# A minibinder for a MoaD/ThiS family protein

The binder covers a surface of the target where hydrophobic side chains on neighbouring strands are bordered by loops and by helices that carry arginines. The target is a MoaD/ThiS family protein from a Bacillota bacterium, possibly one domain of it, and the binder is a helical protein of 91 residues. Every structure and binding outcome described here is computed, not measured.

Target sequence: MKIEFLGLTRQAAGLVHLELAGVTVADVLQRLLASNPELKSHLFDGGRLRPDICILVNGRNIRYLDGEATPLDDDDTITIFRQVAGGAP

Starting binder: SKEQERQQIEDLIQAAKRAAKKFIKSDDEEDLKAIHDWLEILVKNLKNAGQEKKIDDTFDFLLKFMKKNGASKKQIKKVKKSMKEVLKELS

The two are predicted to dock like this:
């Protein structure tokens, strides 16, 4: 499947997109970290996905699917980006 | 940084535009749900960047984009409904 990066995640990855295989979102994330270990601190904190990371499968936020257990097909597109932190009153 | 926030918002607007074009072509409920999810993310990011006042203008821009790209009157109404739902959910 295709992995697309937006915003700060795109800058950290150094890539606009890449292709990986995987059967679930969790599987793809682990494969992504194996091939792009520099992304670990950007996406994860203490072995957990950072709470400000958004992941969508074909435009649907995984919070409305099965989370990291969401099953994937080879034609799926996964979008990953870091949400803007609140900064102003 | 504020430049990073601006770039993120711009990327989210472009993602919402792409989701809207897909829905215009398909008229599929799944593609409408994708617009809803992008709108939710966009509104959260605008609020977090201190740009809550720009939400209405951003929504108007997206609706005008949809009209220019051949969206039906029904499709426009459905997206307007999603916009209202997102604002209610995040208020």
């Amino acid at each position: 499947m295709k992995i697309e990066f937006l915003g700060l995640t795109r800058q950290a990855a150094g890539l606009v997109h890449l292709e990986l295989a995987g059967v679930t979102v969790a599987d793809v994330l682990q494969r992504l970290l194996a091939s792009n270990p520099e992304l670990k601190s950007h996406l994860f904190d203490g072995g957990r996905l950072r709470p400000d990371i958004c992941i969508l499968v074909n435009g649907r936020n995984i919070r409305y699917l099965d989370g990291e257990a969401t099953p994937l097909d080879d034609d799926d597109t996964i979008t990953i980006f870091r949400q803007v932190a609140g900064g102003a009153p | 940084s504020k430049e990073q926030e601006r770039q993120q918002i711009e990327d989210l607007i472009q993602a919402a535009k792409r989701a809207a074009k897909k829905f215009i072509k398909s008229d599929d409920e799944e593609d409408l749900k994708a617009i809803h999810d992008w709108l939710e993310i966009l509104v959260k990011n605008l609020k977090n960047a201190g740009q809550e006042k720009k939400i209405d203008d951003t929504f108007d821009f997206l609706l005008k984009f949809m009209k220019k790209n051949g969206a039906s009157k029904k499709q426009i109404k459905k997206v307007k409904k999603s916009m209202k739902e997102v604002l209610k959910e995040l208020s």

At the start, the binder's L12, W38 and I41 lie over a patch formed by the target's L6, L56, T79 and F81. Binder helix 1 also reaches the target's E4 and R10, while helix 2 runs from the target's G59 and R60 to the loop around V84. Each trial is compared with the template, meaning the best design so far.

## The V84 loop and the edge by Q11

Trial 1 makes four replacements: Q to E at position 7, K to I at position 44, N to G at position 48 and A to I at position 49. The binder's Q7 grazes the target's R10, K44 sits near the like-charged R63, N48 lies along V84 to G86 and hydrogen-bonds to the V84 backbone, and A49 just reaches V84. The set is predicted to boost binding and becomes the template.

E7 now hydrogen-bonds to the target's Q11, and I49 rests on V84 as the binder's E5 draws back. I44 and G48 touch the loop only lightly. Less charge repulsion and better hydrophobic cover of V84 may outweigh the lost N48 bond, though no single replacement can be credited.

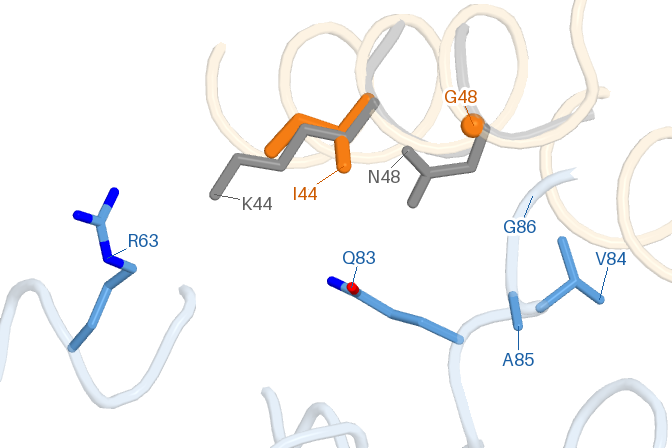
N to G at position 48 and K to I at position 44 beside the target's R63 and Q83 to G86, with old side chains gray, new ones orange and target residues blue. These views use one predicted model apiece and draw its polar contacts as dashes; the text follows the consensus of the predictions, so the two can differ.

## Helix 1 and the G59 loop

Trial 2 replaces A with K at position 19, where the binder has no consistent contact with the target. The variant ranks far lower, with no reliable model of the complex. Contacts do not explain this; perhaps the long, charged lysine disturbs the packing of the binder's own helices.

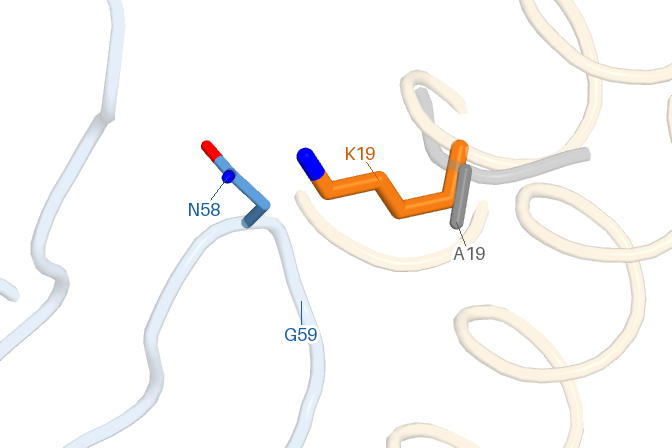
A to K at position 19, with the target's N58 and G59.

Trial 3 combines E to K at position 7, D to Q at position 11, R to V at position 18 and H to W at position 36. The binder's E7 bonds to the target's Q11, and D11 touches L6, bonds to the G7 backbone and forms a salt bridge with R10. R18 pairs with the target's E4, while H36 brushes Y64. Predicted affinity is much lower, and the binder's placement becomes uncertain. Giving up both salt bridges while bringing a lysine near R10 probably spoils the charge match along helix 1.

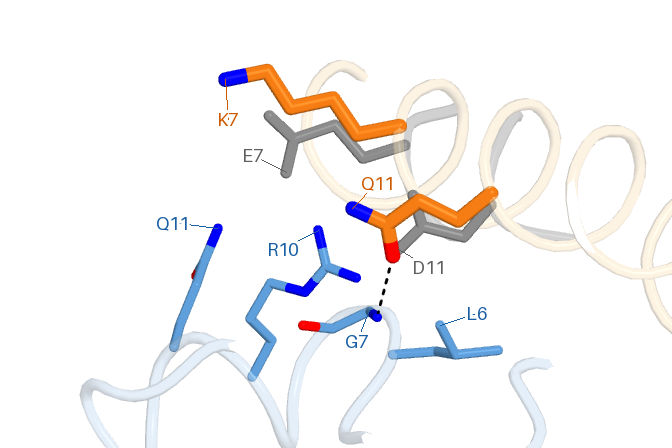
D to Q at position 11 and E to K at position 7, near the target's L6, G7, R10 and Q11.

In trial 4 the replacement is A to H at position 34, whose methyl group rests against the target's G59. This is predicted to diminish binding sharply, leaving no dependable bound structure. Glycine lets a partner come right up to the backbone, so there is probably too little room for an imidazole ring.

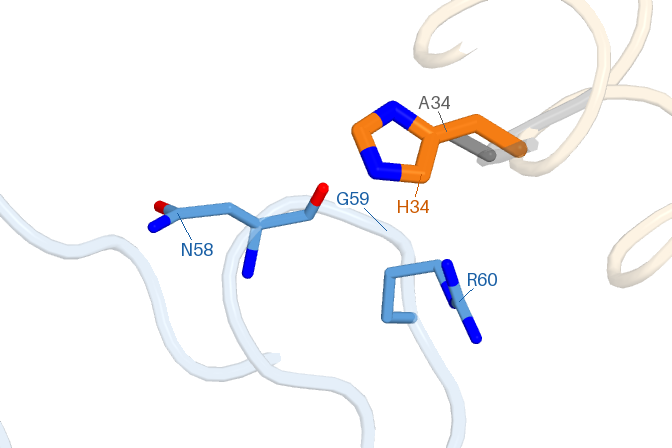
A to H at position 34, facing the target's N58, G59 and R60.

## The hydrophobic patch around F81

Trial 5 replaces I with W at position 41, which sits on the target's L56 and F81. The design is predicted to bind far worse and cannot be placed with confidence. Tryptophan is hydrophobic too, but its broad, rigid rings likely overfill a space that suits isoleucine.

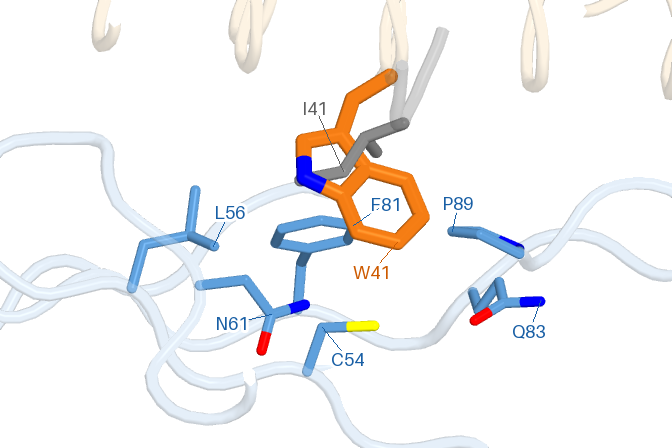
I to W at position 41, among the target's C54, L56, N61, F81, Q83 and P89.

Trial 6 replaces Q with S at position 8. The binder's glutamine hydrogen-bonds to the backbone of the target's R82 and leans on V84. The variant ranks higher and is carried forward as the template.

S8 lies against the target's F81, and the binder's N45 gains contact with F81 and Q83, while W38 loses its contact with F81. The shorter side chain may let the helices settle more closely here, which would be worth more than the hydrogen bond it gives up.

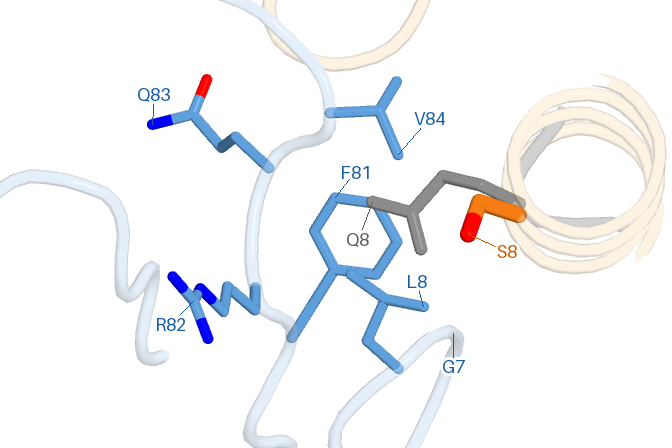
Q to S at position 8, with the target's G7, L8 and F81 to V84.

Trial 7 brings together Q to E at position 4, K to R at position 33, I to F at position 41 and I to Y at position 49. The binder's Q4 touches the target's L8 and bonds to Q11, K33 lies against the like-charged R60, I41 covers C54, L56 and F81, and I49 meets V84. Predicted affinity is far lower, and no convincing complex emerges. An aromatic ring at position 41 may again crowd the patch, although the other replacements could contribute.

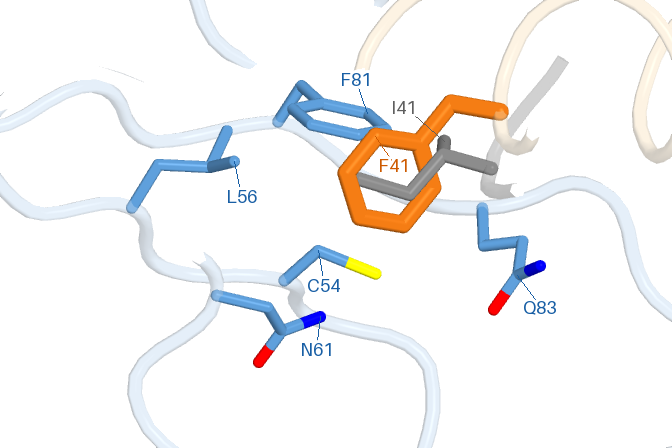
I to F at position 41, with the target's C54, L56, N61, F81 and Q83.

## Behind the interface

Trial 8 replaces F with D at position 61, in binder helix 3, which makes no lasting target contact at this position. The result ranks lower. The aspartate makes none either, but the binder's N45 leaves the target's F81 and W38 returns to it. The phenylalanine probably supports the helical bundle, so a charge in its place could shift the binding face indirectly.

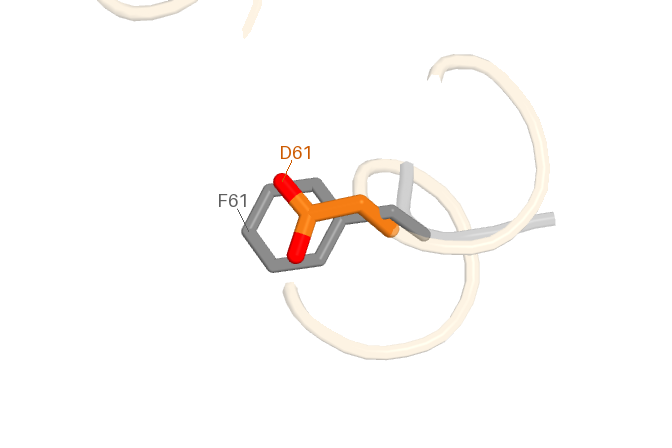
A to D is not typed here

## The G59 loop and the rim by L8

Trial 9 replaces A with S at position 34, the binder residue resting on the target's G59. The design is predicted to bind better and takes over as the template. S34 keeps the contact and adds a hydrogen bond to the G59 backbone. Serine seems small enough for the gap while offering a hydroxyl to the loop's exposed polar atoms.

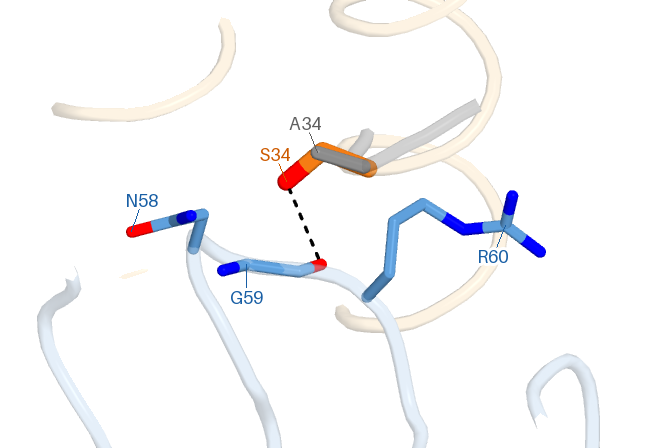
A to S at position 34, beside the target's N58, G59 and R60.

Trial 10 makes Q to H at position 4, E to I at position 5, E to D at position 7 and S to V at position 34. The binder's Q4 touches the target's L8 and Q11, both Q4 and E7 bond to Q11, E5 grazes V84, and S34 bonds to G59. Together they are predicted to diminish binding greatly.

H4 still touches L8 and Q11, I5 lies on V84, and V34 meets G59 and R60, but D7 only skims R10 and Q11. The hydrogen bonds from positions 4, 7 and 34 are gone. The binder's S8 and N45 also leave F81 as W38 regains it, and D37 no longer presses against N61. The added hydrophobic contact apparently cannot offset the lost bonds and altered seating.

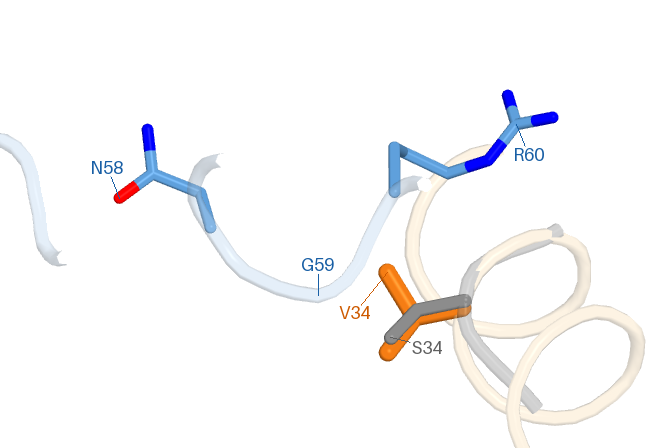
S to V at position 34, with the target's N58, G59 and R60.

Trial 11 consists of Q to I at position 4, E to D at position 30, S to L at position 34 and H to I at position 36. The binder's Q4 contacts the target's L8 and Q11, E30 forms a salt bridge with R60, S34 bonds to G59, and H36 lightly touches Y64. The variant ranks much lower, without a trustworthy binding position. Leucine may be too bulky against G59, and the shorter aspartate may struggle to reach R60.

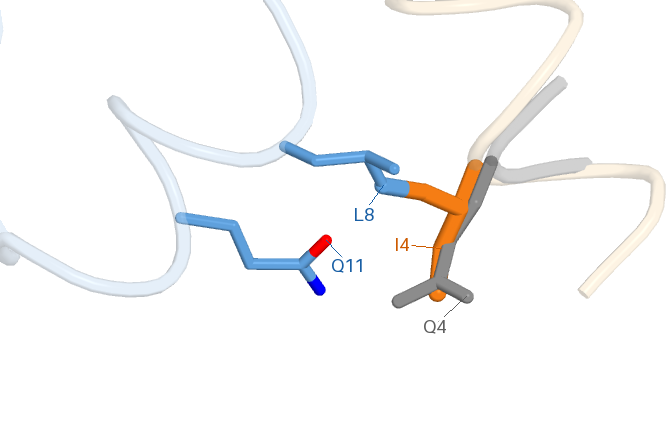
Q to I at position 4, near the target's L8 and Q11.

Trial 12 applies A to K at position 19 to the present template, where the alanine still has no regular target contact. Predicted affinity is again far lower, and the complex is poorly defined. The repeat suggests a need for a small residue here, though the contacts give no reason.

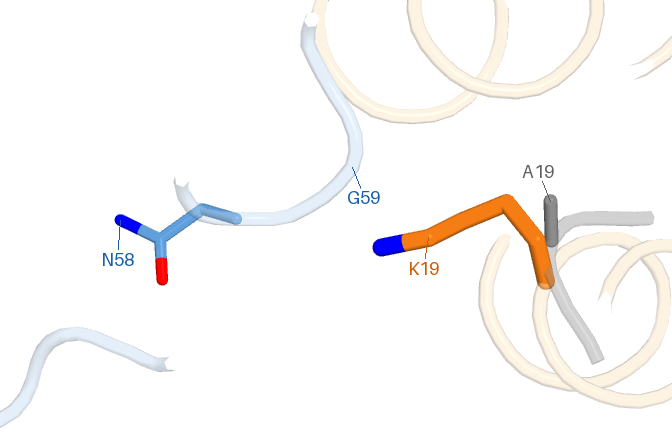
A to K at position 19, shown with the target's N58 and G59.

## Helix 2 along R60, R63 and Y64

Trial 13 makes E to T at position 7, E to Q at position 30, E to I at position 40 and I to A at position 41. The binder's E7 bonds to the target's Q11, E30 pairs with R60, E40 pairs with R63 and bonds to Y64, and I41 covers C54, L56 and F81. This design is predicted to bind much worse, with no settled placement. It removes acidic partners for the arginines and probably leaves a cavity over the patch; either could be costly.

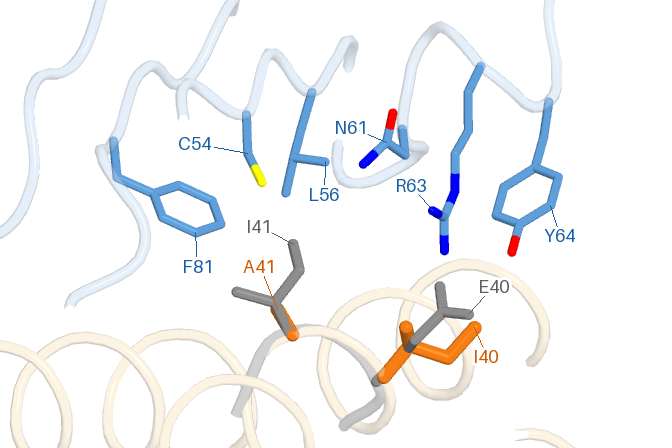
I to A at position 41 and E to I at position 40, with the target's C54, L56, N61, R63, Y64 and F81.

Trial 14 combines Q to Y at position 4, E to V at position 40, I to L at position 44 and N to Y at position 45. The binder's Q4 meets the target's L8 and Q11, E40 engages R63 and Y64, and I44 brushes Q83. N45 nestles among F81, Q83 and V84, bonding to the V84 backbone. The combination ranks far lower and yields no reliable complex. Valine cannot keep the salt bridge, and tyrosine may not fit the space held by N45.

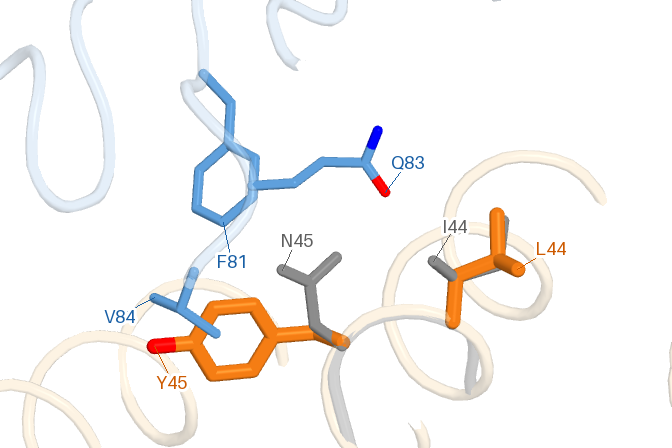
N to Y at position 45 and I to L at position 44, laid onto the earlier design's pose beside the target's F81, Q83 and V84.

Trial 15 makes Q to H at position 4, D to Y at position 11, D to Y at position 37 and I to L at position 41. The binder's Q4 bonds to the target's Q11, and I41 sits on the patch. D11 and D37 pair with R10 and R60 and bond to the backbones of G7 and N61, respectively. Predicted affinity is much lower, and the binding arrangement is unresolved. Bulky, neutral tyrosines probably cannot stand in for compact aspartates that serve both an arginine and the backbone.

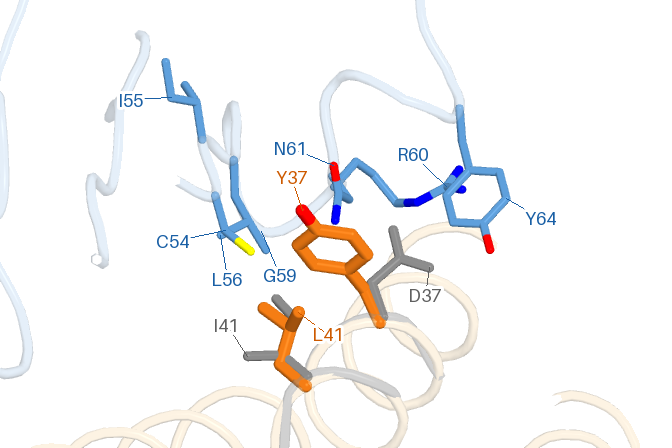
D to Y at position 37 and I to L at position 41, laid onto the earlier design's pose with the target's C54 to L56, G59 to N61 and Y64.

## Across both contact helices

Trial 16 makes E to M at position 5, L to I at position 12, S to G at position 34 and I to P at position 49. The binder's E5 grazes the target's V84, L12 rests on F81, S34 bonds to G59, and I49 covers V84. The set is predicted to diminish binding severely, and no credible placement is found. Glycine loses the hydroxyl, and both glycine and proline tend to destabilize helices, so helix 2 itself may suffer.

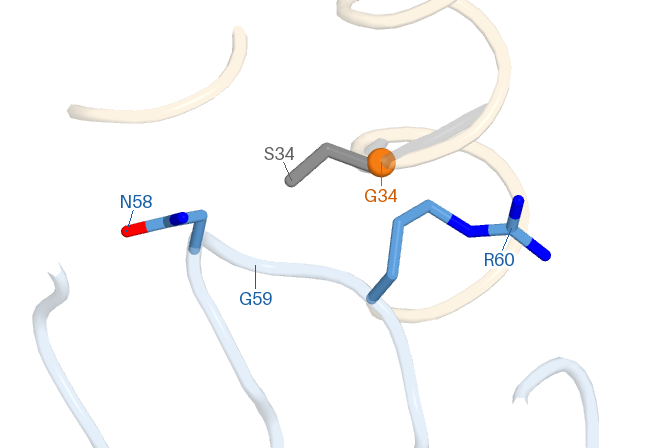
S to G at position 34, with the target's N58, G59 and R60.

Trial 17 replaces H with K at position 36, which only skims the target's Y64. The variant ranks about the same, and the template is kept. K36 has no persistent target contact, and the binder's E40 loses its salt bridge with R63. This suggests that position 36 is peripheral and that this salt bridge is not essential.

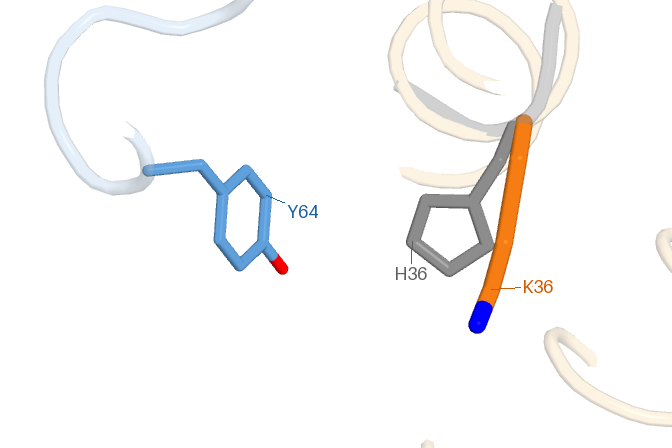
H to K at position 36, near the target's Y64.

## The resulting complex

The best design is the template from trial 9, which carries the replacements of trials 1, 6 and 9. It is predicted to bind far better than the starting binder, and its interface is modelled with confidence.

Final binder: SKEQERESIEDLIQAAKRAAKKFIKSDDEEDLKSIHDWLEILVINLKGIGQEKKIDDTFDFLLKFMKKNGASKKQIKKVKKSMKEVLKELS

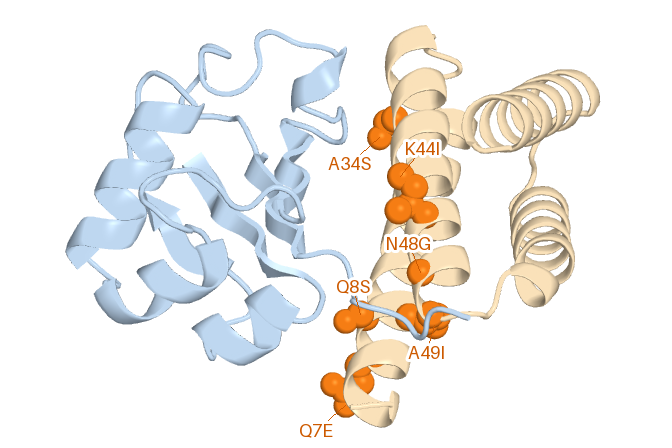
The whole final complex, with the target pale blue, the binder pale orange and side chains that differ from the start as orange spheres.

## What the target wants

The predictions favor a closely fitted hydrophobic centre, with the binder's L12, W38 and I41 covering the target's L6, C54, L56, T79 and F81. Isoleucine suits position 41, where tryptophan alone is very damaging. Small side chains suit the close approaches: serine at position 8 against F81, and serine at position 34, bonded to the G59 backbone. The binder's N45 and I49 supply a backbone hydrogen bond and hydrophobic cover at V84.

Around the rim, the favored design matches charges, with the binder's D11 facing R10, E30 and D37 facing R60, and R18 facing E4. Its Q4 and E7 bond to the target's Q11. These rest on weaker evidence, since they were replaced only in groups or not singly. The salt bridge from E40 to R63 appears dispensable, and position 36 tolerates lysine.

The predictions argue against bulky residues at binder positions 34 and 41 and against stripping several polar contacts from the rim at once. They also favor keeping the binder's A19 and F61, which seem to matter without steadily touching the target.